A site made of helices, where oily methionine, leucine and aromatic side chains lie among polar and charged ones, poses a chemical problem: a binder has to cover nonpolar surface without stranding polar groups away from water. Here the site belongs to a formate dehydrogenase from Gammaproteobacteria, possibly just one domain of it, and the binder is a nanobody. Every structure and outcome below is a computational prediction, and none comes from an experiment.

Target sequence: MSSELDHLIKMINQIASNIAIGENDTVASEKVADHIRRFWAKSMKQQIISYVEQGGDQLQPAAIAAVRLLN

Starting nanobody: QLQLVESGGGLVQAGGSLRLSCTASGSGYDYGWFRQGPGKEREFVAYITDDGRYTYYADSVKGRFTISRDNAKNTLYLQMNSLKSEDTAVYYCAAAPASGPFIFHVWGKGTRVTVSS

Predicted starting complex, target first:
């Protein structure tokens, strides 16, 4: 696992923790996905998408669901 | 209250170089550069973490632009090399808490870069 990918995993979990507070799972995943679409470079999104396709085991549920909405 | 002030914009010929600066007065922040070209939406350019350990770049600028920071001077830099006309934009610096990466709370007013062919 690359150190860049490890840090992307940490960041999306932190993003989910900050912007999904108090939301149901569907709204939380939509907010996280919208945030990543708006701010992340294509190569960053591609790395996290590939990680979820391989299982995504270090991601919070809201982050996994959000990444699946990026497809 | 954190304030961000950009400088260093100007007119430059294609193939040239320019360095942007952003004065920031806080610790515990990640920083980014964004840009908005004529008739376009604001887009991500570069990002650096509070501790400086990680940098991220938009694909269109990788290998040409370098983000850096000098914590002693509270200053963020964007070194722009091999400039192209498509790099013409207003460039903004932005700050996000290190605990909330890419969640930008504060934005500068921007500095204009024009790349002539």
């Amino acid at each position: 696992m690359s150190s860049e990918l490890d840090h992307l995993i940490k960041m999306i979990n932190q993003i989910a923790s900050n912007i999904a507070i108090g939301e149901n799972d569907t709204v939380a995943s939509e907010k996280v996905a919208d945030h990543i679409r708006r701010f992340w470079a294509k190569s960053m999104k591609q790395q996290i998408i590939s990680y979820v396709e391989q299982g995504g085991d270090q991601l919070q549920p809201a982050a996994i669901a959000a990444v699946r909405l990026l497809n | 209250q954190l304030q961000l002030v950009e400088s260093g914009g100007g007119l430059v010929q294609a193939g040239g170089s320019l360095r942007l600066s952003c004065t920031a007065s806080g610790s515990g922040y990640d920083y980014g550069w964004f840009r908005q070209g004529p008739g376009k939406e604001r887009e991500f350019v570069a990002y650096i973490t509070d501790d400086g350990r990680y940098t991220y770049y938009a694909d269109s600028v990788k290998g040409r632009f370098t983000i850096s920071r000098d914590n002693a001077k509270n200053t963020l830099y964007l070194q722009m090399n091999s400039l192209k006309s498509e790099d013409t934009a207003v460039y903004y610096c932005a700050a996000a808490p290190a605990s909330g990466p890419f969640i930008f709370h504060v934005w500068g007013k921007g500095t204009r870069v024009t790349v002539s062919s």

Numbering runs sequentially along each chain and follows no antibody scheme. In the starting model, the nanobody's Y54 and Y56 lie against the target's first helix, its third binding loop makes contact through S99 and P101 to F104, and its framework adds F34, F44, D59 and K62. All substitutions are in the nanobody, and each variant is built on and compared with the best design so far, called the reference.

Q: If I introduce G100A, does predicted binding go down?

A: No, it goes up. G100, in the third loop, only grazes target N18, whereas alanine rests against it. The added methyl probably fills a little space and may also steady the loop. G100A is carried forward.

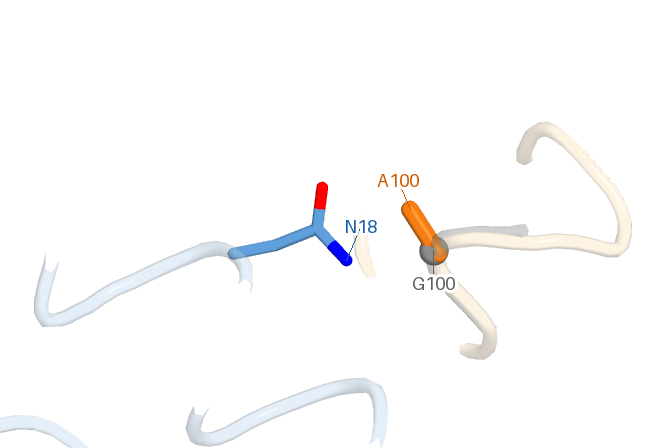
G100A beside target N18, with the old residue in gray, the new one in orange and the target in blue. Dashes in these pictures mark polar contacts in a single prediction; the text goes by what most predictions agree on, which may be fewer bonds.

Q: Imagine a variant that differs from the reference only by Y56E. How would its predicted affinity compare?

A: It would be far lower. Y56 lies across target E4, H7, L8, M11 and M44 and hydrogen bonds to H7. With glutamate, no reliable binding arrangement emerges. A negative charge likely sits poorly beside target E4 and on the oily leucine and methionines.

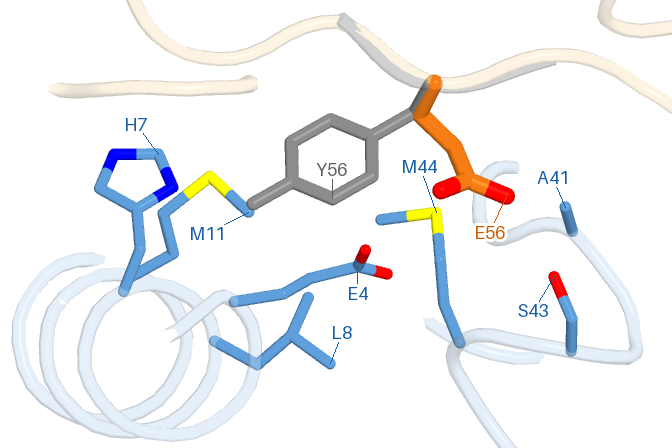
Y56E laid onto the reference pose, near target E4, H7, L8, M11 and M44.

Q: Suppose the reference acquires F102Y. Which direction would binding be expected to move?

A: Sharply downward. F102 nestles among target M11, F39, W40 and M44, while a backbone hydrogen bond links it to target H35. The tyrosine variant cannot be placed with confidence. Its only addition is a hydroxyl, which may find no partner in this nonpolar pocket.

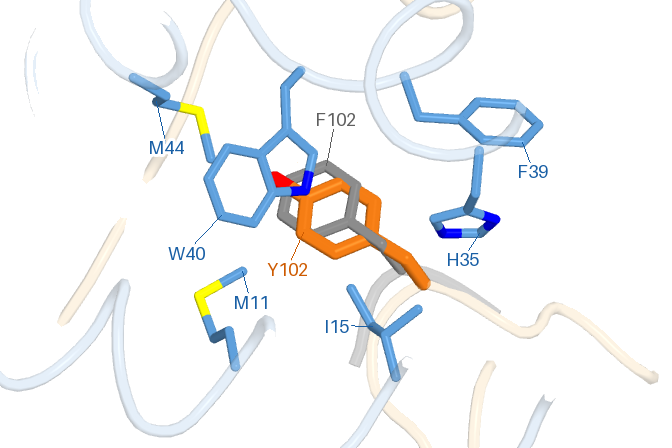
F102Y among target M11, I15, H35, F39, W40 and M44.

Q: If the binder carried D51S, A98P and F102Y, would its modelled binding get stronger?

A: No, it would weaken greatly, leaving no dependable pose. In the reference, D51 has no lasting target contact, A98 brushes target Q14 and F102 occupies the pocket. F102Y does similar damage alone, so it could account for the result, and we learn little about its companions.

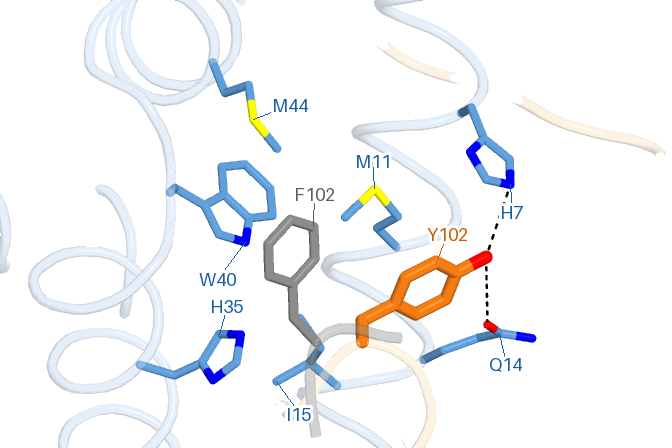
F102Y in this variant, with target residues including M11, Q14, H35 and W40.

Q: So if I introduce F102W, does predicted binding go down?

A: No, it rises. Tryptophan keeps the contacts with target M11, F39, W40 and M44 and the backbone bond to H35, and also reaches target I15. The larger, mostly nonpolar ring appears to fill the pocket better. Elsewhere, binder D59 gains a hydrogen bond to the backbone of target S43. The reference now carries G100A and F102W.

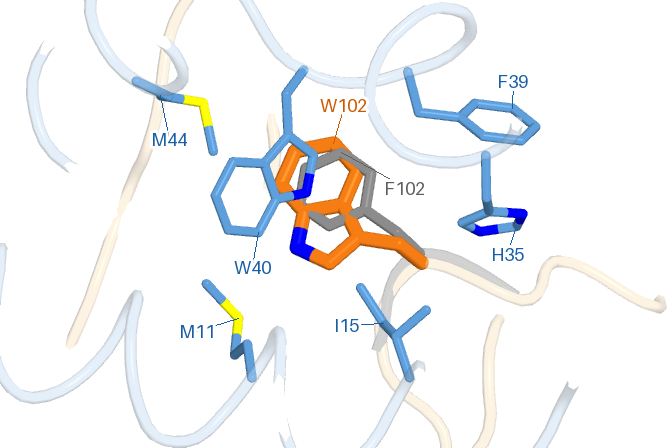
F102W among target M11, I15, H35, F39, W40 and M44.

Q: Picture this reference with only Y56K changed. How would its computed affinity compare?

A: It would be much lower. The tyrosine covers target E4, H7, L8, M11 and M44, while lysine yields no trustworthy complex. Since both charges fare badly here, the likely problem is trading a broad ring for a flexible, charged chain.

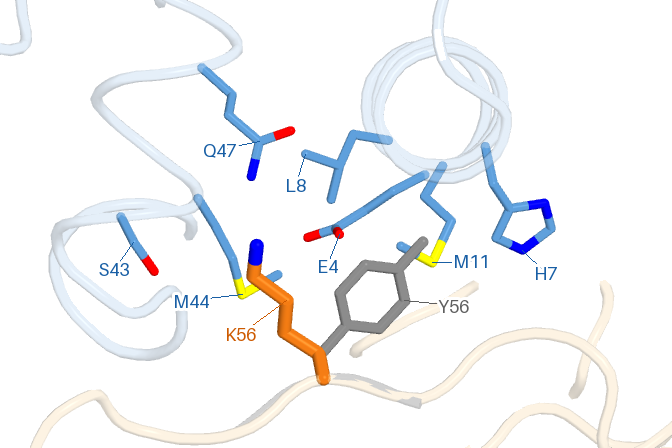
Y56K laid onto the reference pose, near target E4, H7, L8, M11 and M44.

Q: If the reference acquires W102L, which way would predicted binding move?

A: Far downward. Leucine retains target M11, W40 and the backbone bond to H35, but gives up I15, F39 and M44. Binder D59 also loses its hydrogen bonds to target S43. Being oily seems insufficient for a side chain too small to span the pocket.

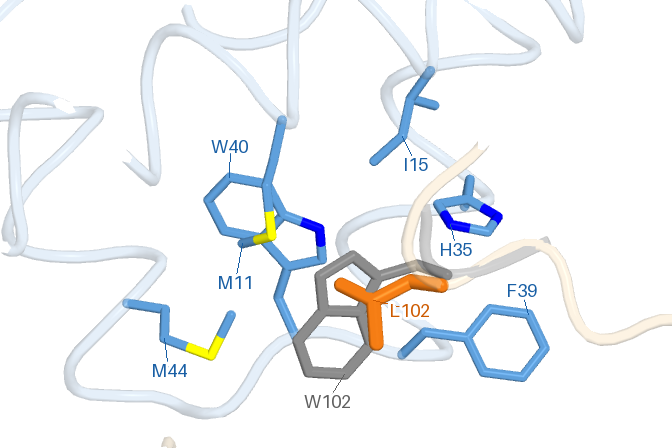
W102L among target M11, I15, H35, F39, W40 and M44.

Q: If the binder carried Y56M, would it be expected to bind more strongly?

A: No, much more weakly. Methionine still meets target M11 and M44 but lets go of E4, H7 and L8. Binder Y47 comes to rest on target M11, while binder F104 loses target F39. Even without a charge, a slender chain apparently cannot replace the ring's breadth.

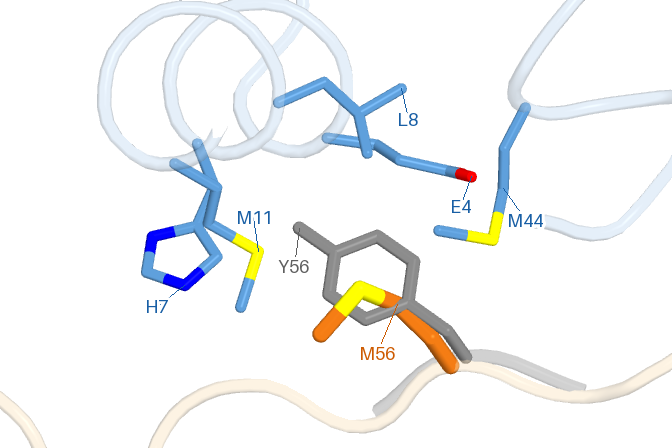
Y56M beside target E4, H7, L8, M11 and M44.

Q: If I introduce F104D, does modelled binding go down?

A: Yes, it drops steeply. F104 leans on target F39, one aromatic ring against another, and with aspartate the binder's placement becomes uncertain. A short, charged group probably covers little of that ring and is costly to take out of water.

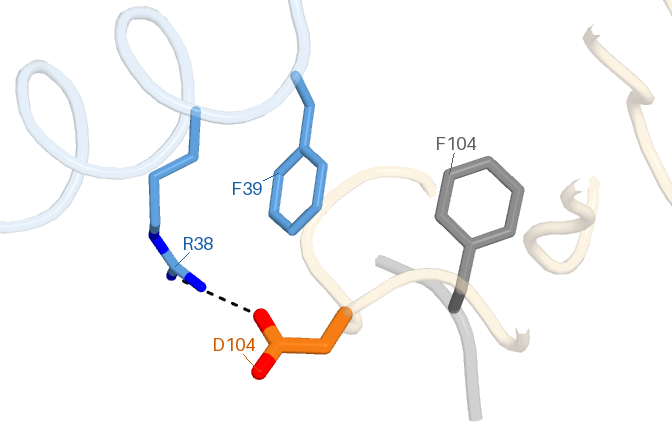
F104D beside target R38 and F39.

Q: Imagine a variant whose only substitution is T49Y. How would its predicted affinity compare?

A: It would be far below the reference's. T49 sits against target H7, and the tyrosine variant finds no convincing pose. Binder Y54 and Y56 already attend that histidine, so another large ring may crowd the space.

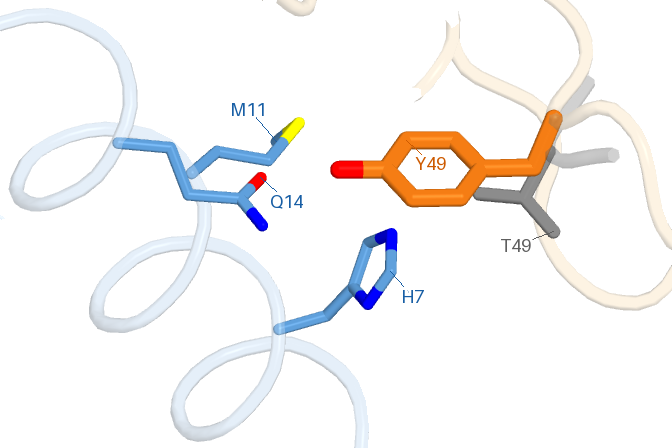
T49Y near target H7, M11 and Q14.

Q: Suppose the reference acquires I103T. Where would computed binding go?

A: A long way down. Isoleucine presses against target N18 and I19, whereas threonine loses both and merely skims target H35. Both side chains branch close to the backbone, so the difference likely lies in isoleucine's greater reach and wholly nonpolar surface.

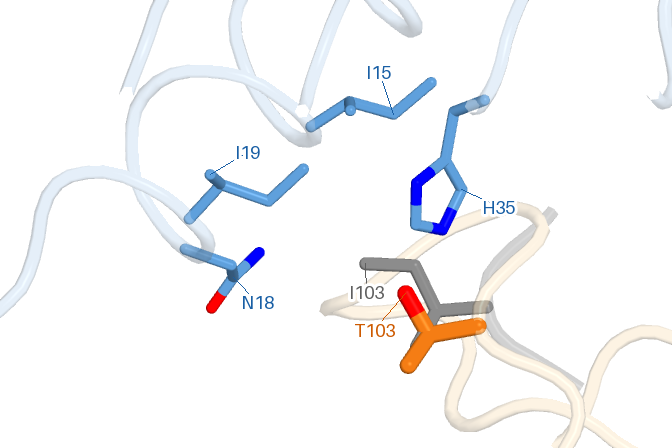
I103T near target I15, N18, I19 and H35.

Q: If the binder carried A98P, S99N and W102F, would predicted binding get stronger?

A: No, it would stay about the same. P98 brushes target Q14 as alanine does, and N99 keeps the backbone hydrogen bond to target N18. F102 gives up target I15 but holds the rest of the pocket. Given tryptophan's earlier advantage, the other substitutions may compensate, though neither is tested alone. The reference is unchanged.

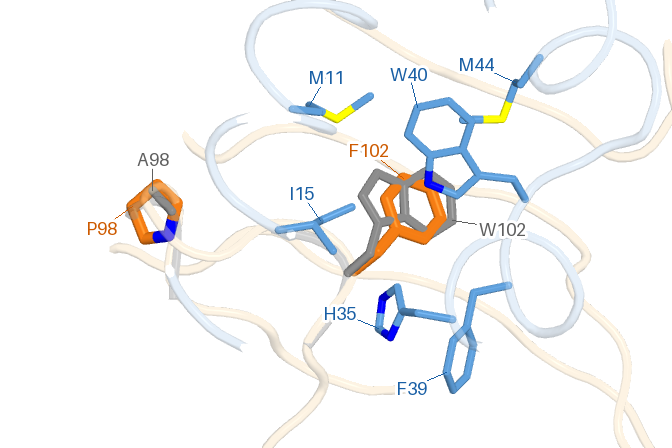
W102F and A98P, with target M11, I15, H35, F39, W40 and M44.

Q: So if I introduce Y54S, does predicted binding go down?

A: Yes, by a large margin. Y54 lies against target H7, and with serine the complex cannot be modelled reliably. Serine offers a hydroxyl but no ring, which suggests that the histidine needs a broad surface to rest on.

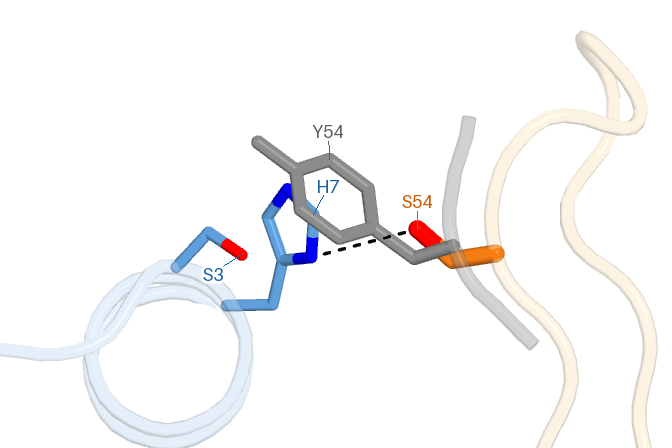
Y54S near target S3 and H7.

Q: Consider a variant with Y54L, A100I and W102S. How would its modelled affinity compare?

A: It would be much lower, with no well-defined pose. The substitutions alter the binder's partners for target H7, target N18 and the nonpolar pocket, respectively. Tiny, polar serine at 102 is a natural suspect, since even leucine falls short there, but the three effects cannot be separated.

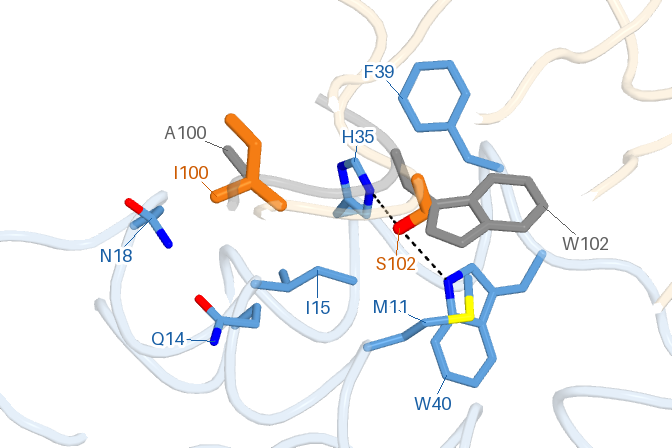
W102S and A100I, with target residues including M11, N18, F39 and W40.

Q: If the reference acquires Y47R, Y56M and S99T, which direction would binding be expected to move?

A: Steeply downward, and the binder's position becomes unclear. In the reference, Y47 grazes target M11, Y56 spans its broad patch and S99 has a backbone bond to target N18. Y56M is damaging by itself, and arginine may add an unwelcome charge near that methionine.

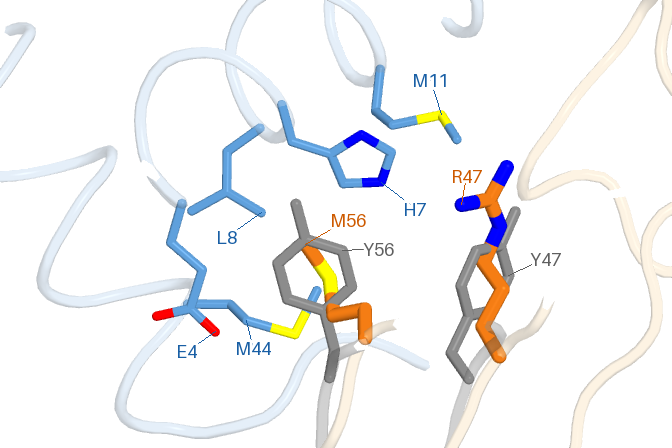
Y56M and Y47R, with target E4, H7, L8, M11 and M44.

Q: If the binder carried Y54L, P101G and I103D, would computed binding get stronger?

A: No, it would weaken severely, with no credible pose. Y54 normally meets target H7, P101 target M11 and Q14, and I103 target N18 and I19. Glycine may loosen the loop, and aspartate would bring charge to an oily contact, but no single substitution can be assigned the blame.

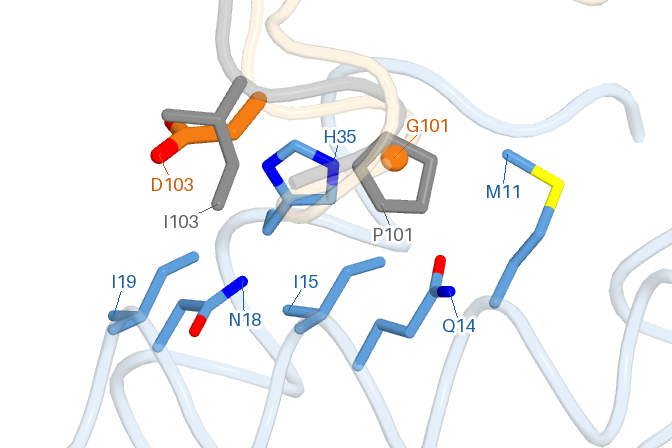
I103D and P101G, with target M11, Q14, I15, N18, I19 and H35.

Q: If I introduce D50W, A98P and H105F, does predicted binding go down?

A: No, it goes up, although the contacts do not explain why. Binder positions 50 and 105 have no consistent target contact before or after, position 98 still just brushes target Q14, and binder F44 loses target A41. An effect on loop shape is possible, but the gain belongs to the group. All three substitutions join the reference.

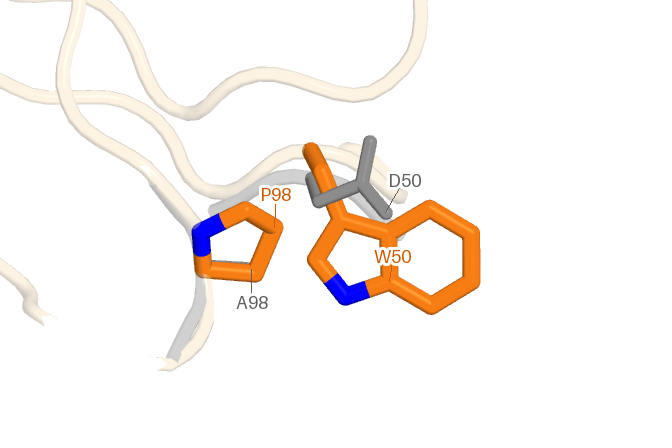
A98P and D50W, with no target residue close enough to be drawn.

Q: Imagine this reference with Y56F, S99Q and A100Y. How would its predicted affinity compare?

A: It would be far lower. F56 keeps tyrosine's packing but loses the hydrogen bond to target H7. Q99 retains the backbone bond to target N18, and Y100 still rests on that residue. Binder I103 loses target N18, while binder F44 regains target A41. The missing hydroxyl or crowding at 100 could matter, though neither is isolated.

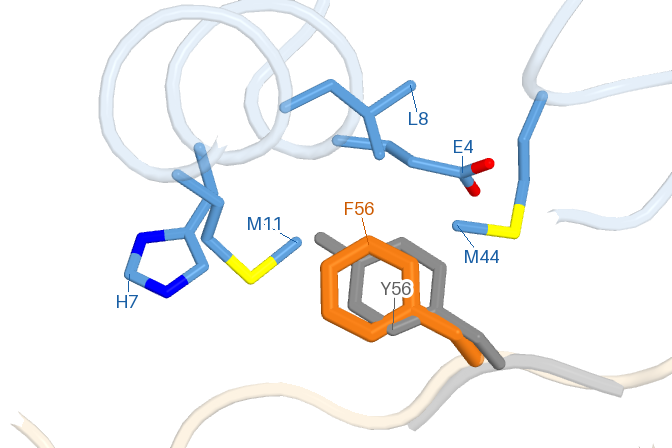
Y56F beside target E4, H7, L8, M11 and M44.

Q: Suppose the reference acquires P97R, W102F and F105S. Which way would modelled binding move?

A: Strongly downward. F102 loses target I15, while binder positions 97 and 105 make no stable target contact in either form. Phenylalanine at 102 is tolerated in other designs, so the contacts hardly explain so large a fall. The other two substitutions may disturb the loop's support.

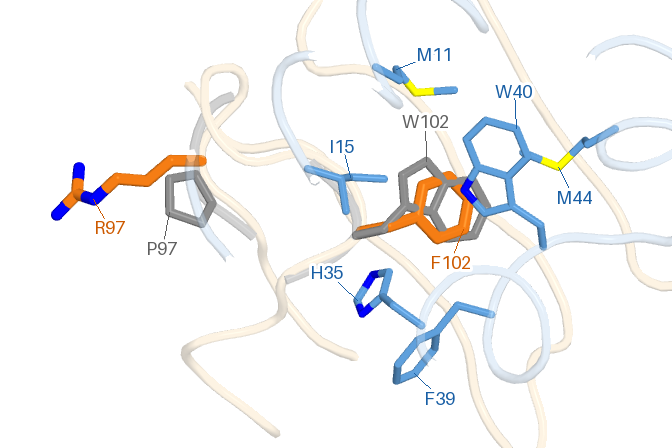
W102F and P97R, with target M11, I15, H35, F39, W40 and M44.

The best design overall carries D50W, A98P, G100A, F102W and H105F. It is predicted to bind far better than the starting nanobody, and its interface is modelled with confidence.

Final sequence: QLQLVESGGGLVQAGGSLRLSCTASGSGYDYGWFRQGPGKEREFVAYITWDGRYTYYADSVKGRFTISRDNAKNTLYLQMNSLKSEDTAVYYCAAAPPSAPWIFFVWGKGTRVTVSS

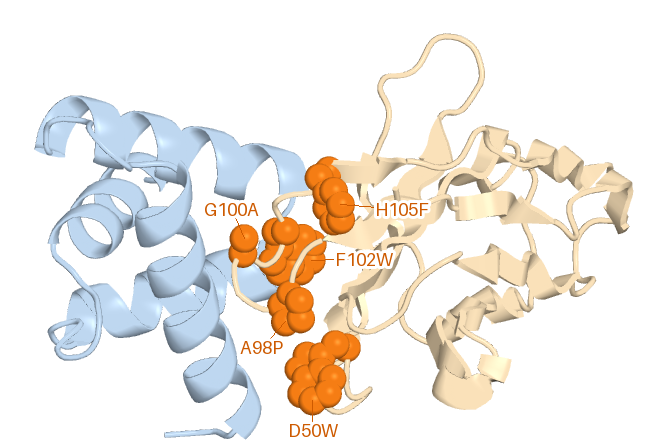
The final complex, with the target in pale blue, the binder in pale orange and side chains that differ from the start as orange spheres.

For this target, the predictions favor two broad aromatic anchors. Binder position 102 does best with tryptophan, which reaches target M11, I15, F39, W40 and M44. Phenylalanine is workable there, while tyrosine and leucine are costly. Binder position 56 does best with tyrosine, which covers target E4, H7, L8, M11 and M44 and can hydrogen bond to H7.

Around these anchors, the models favor a ring at binder 54 for target H7, alanine at 100 for target N18, isoleucine at 103 for target N18 and I19, and phenylalanine at 104 for target F39. The best design also keeps binder P101 against target M11 and Q14, binder F34 and F44 against target F39, a backbone bond from binder 99 to target N18, and hydrogen bonds from binder D59 and K62 to target S43. The binder's W50, P98 and F105 are supported only as a set. What the predictions discourage is charge at binder 56 or 104, a bulky ring at 49, and small or slender replacements at 54, 56, 102 and 103, where the target appears to want its surface fully covered.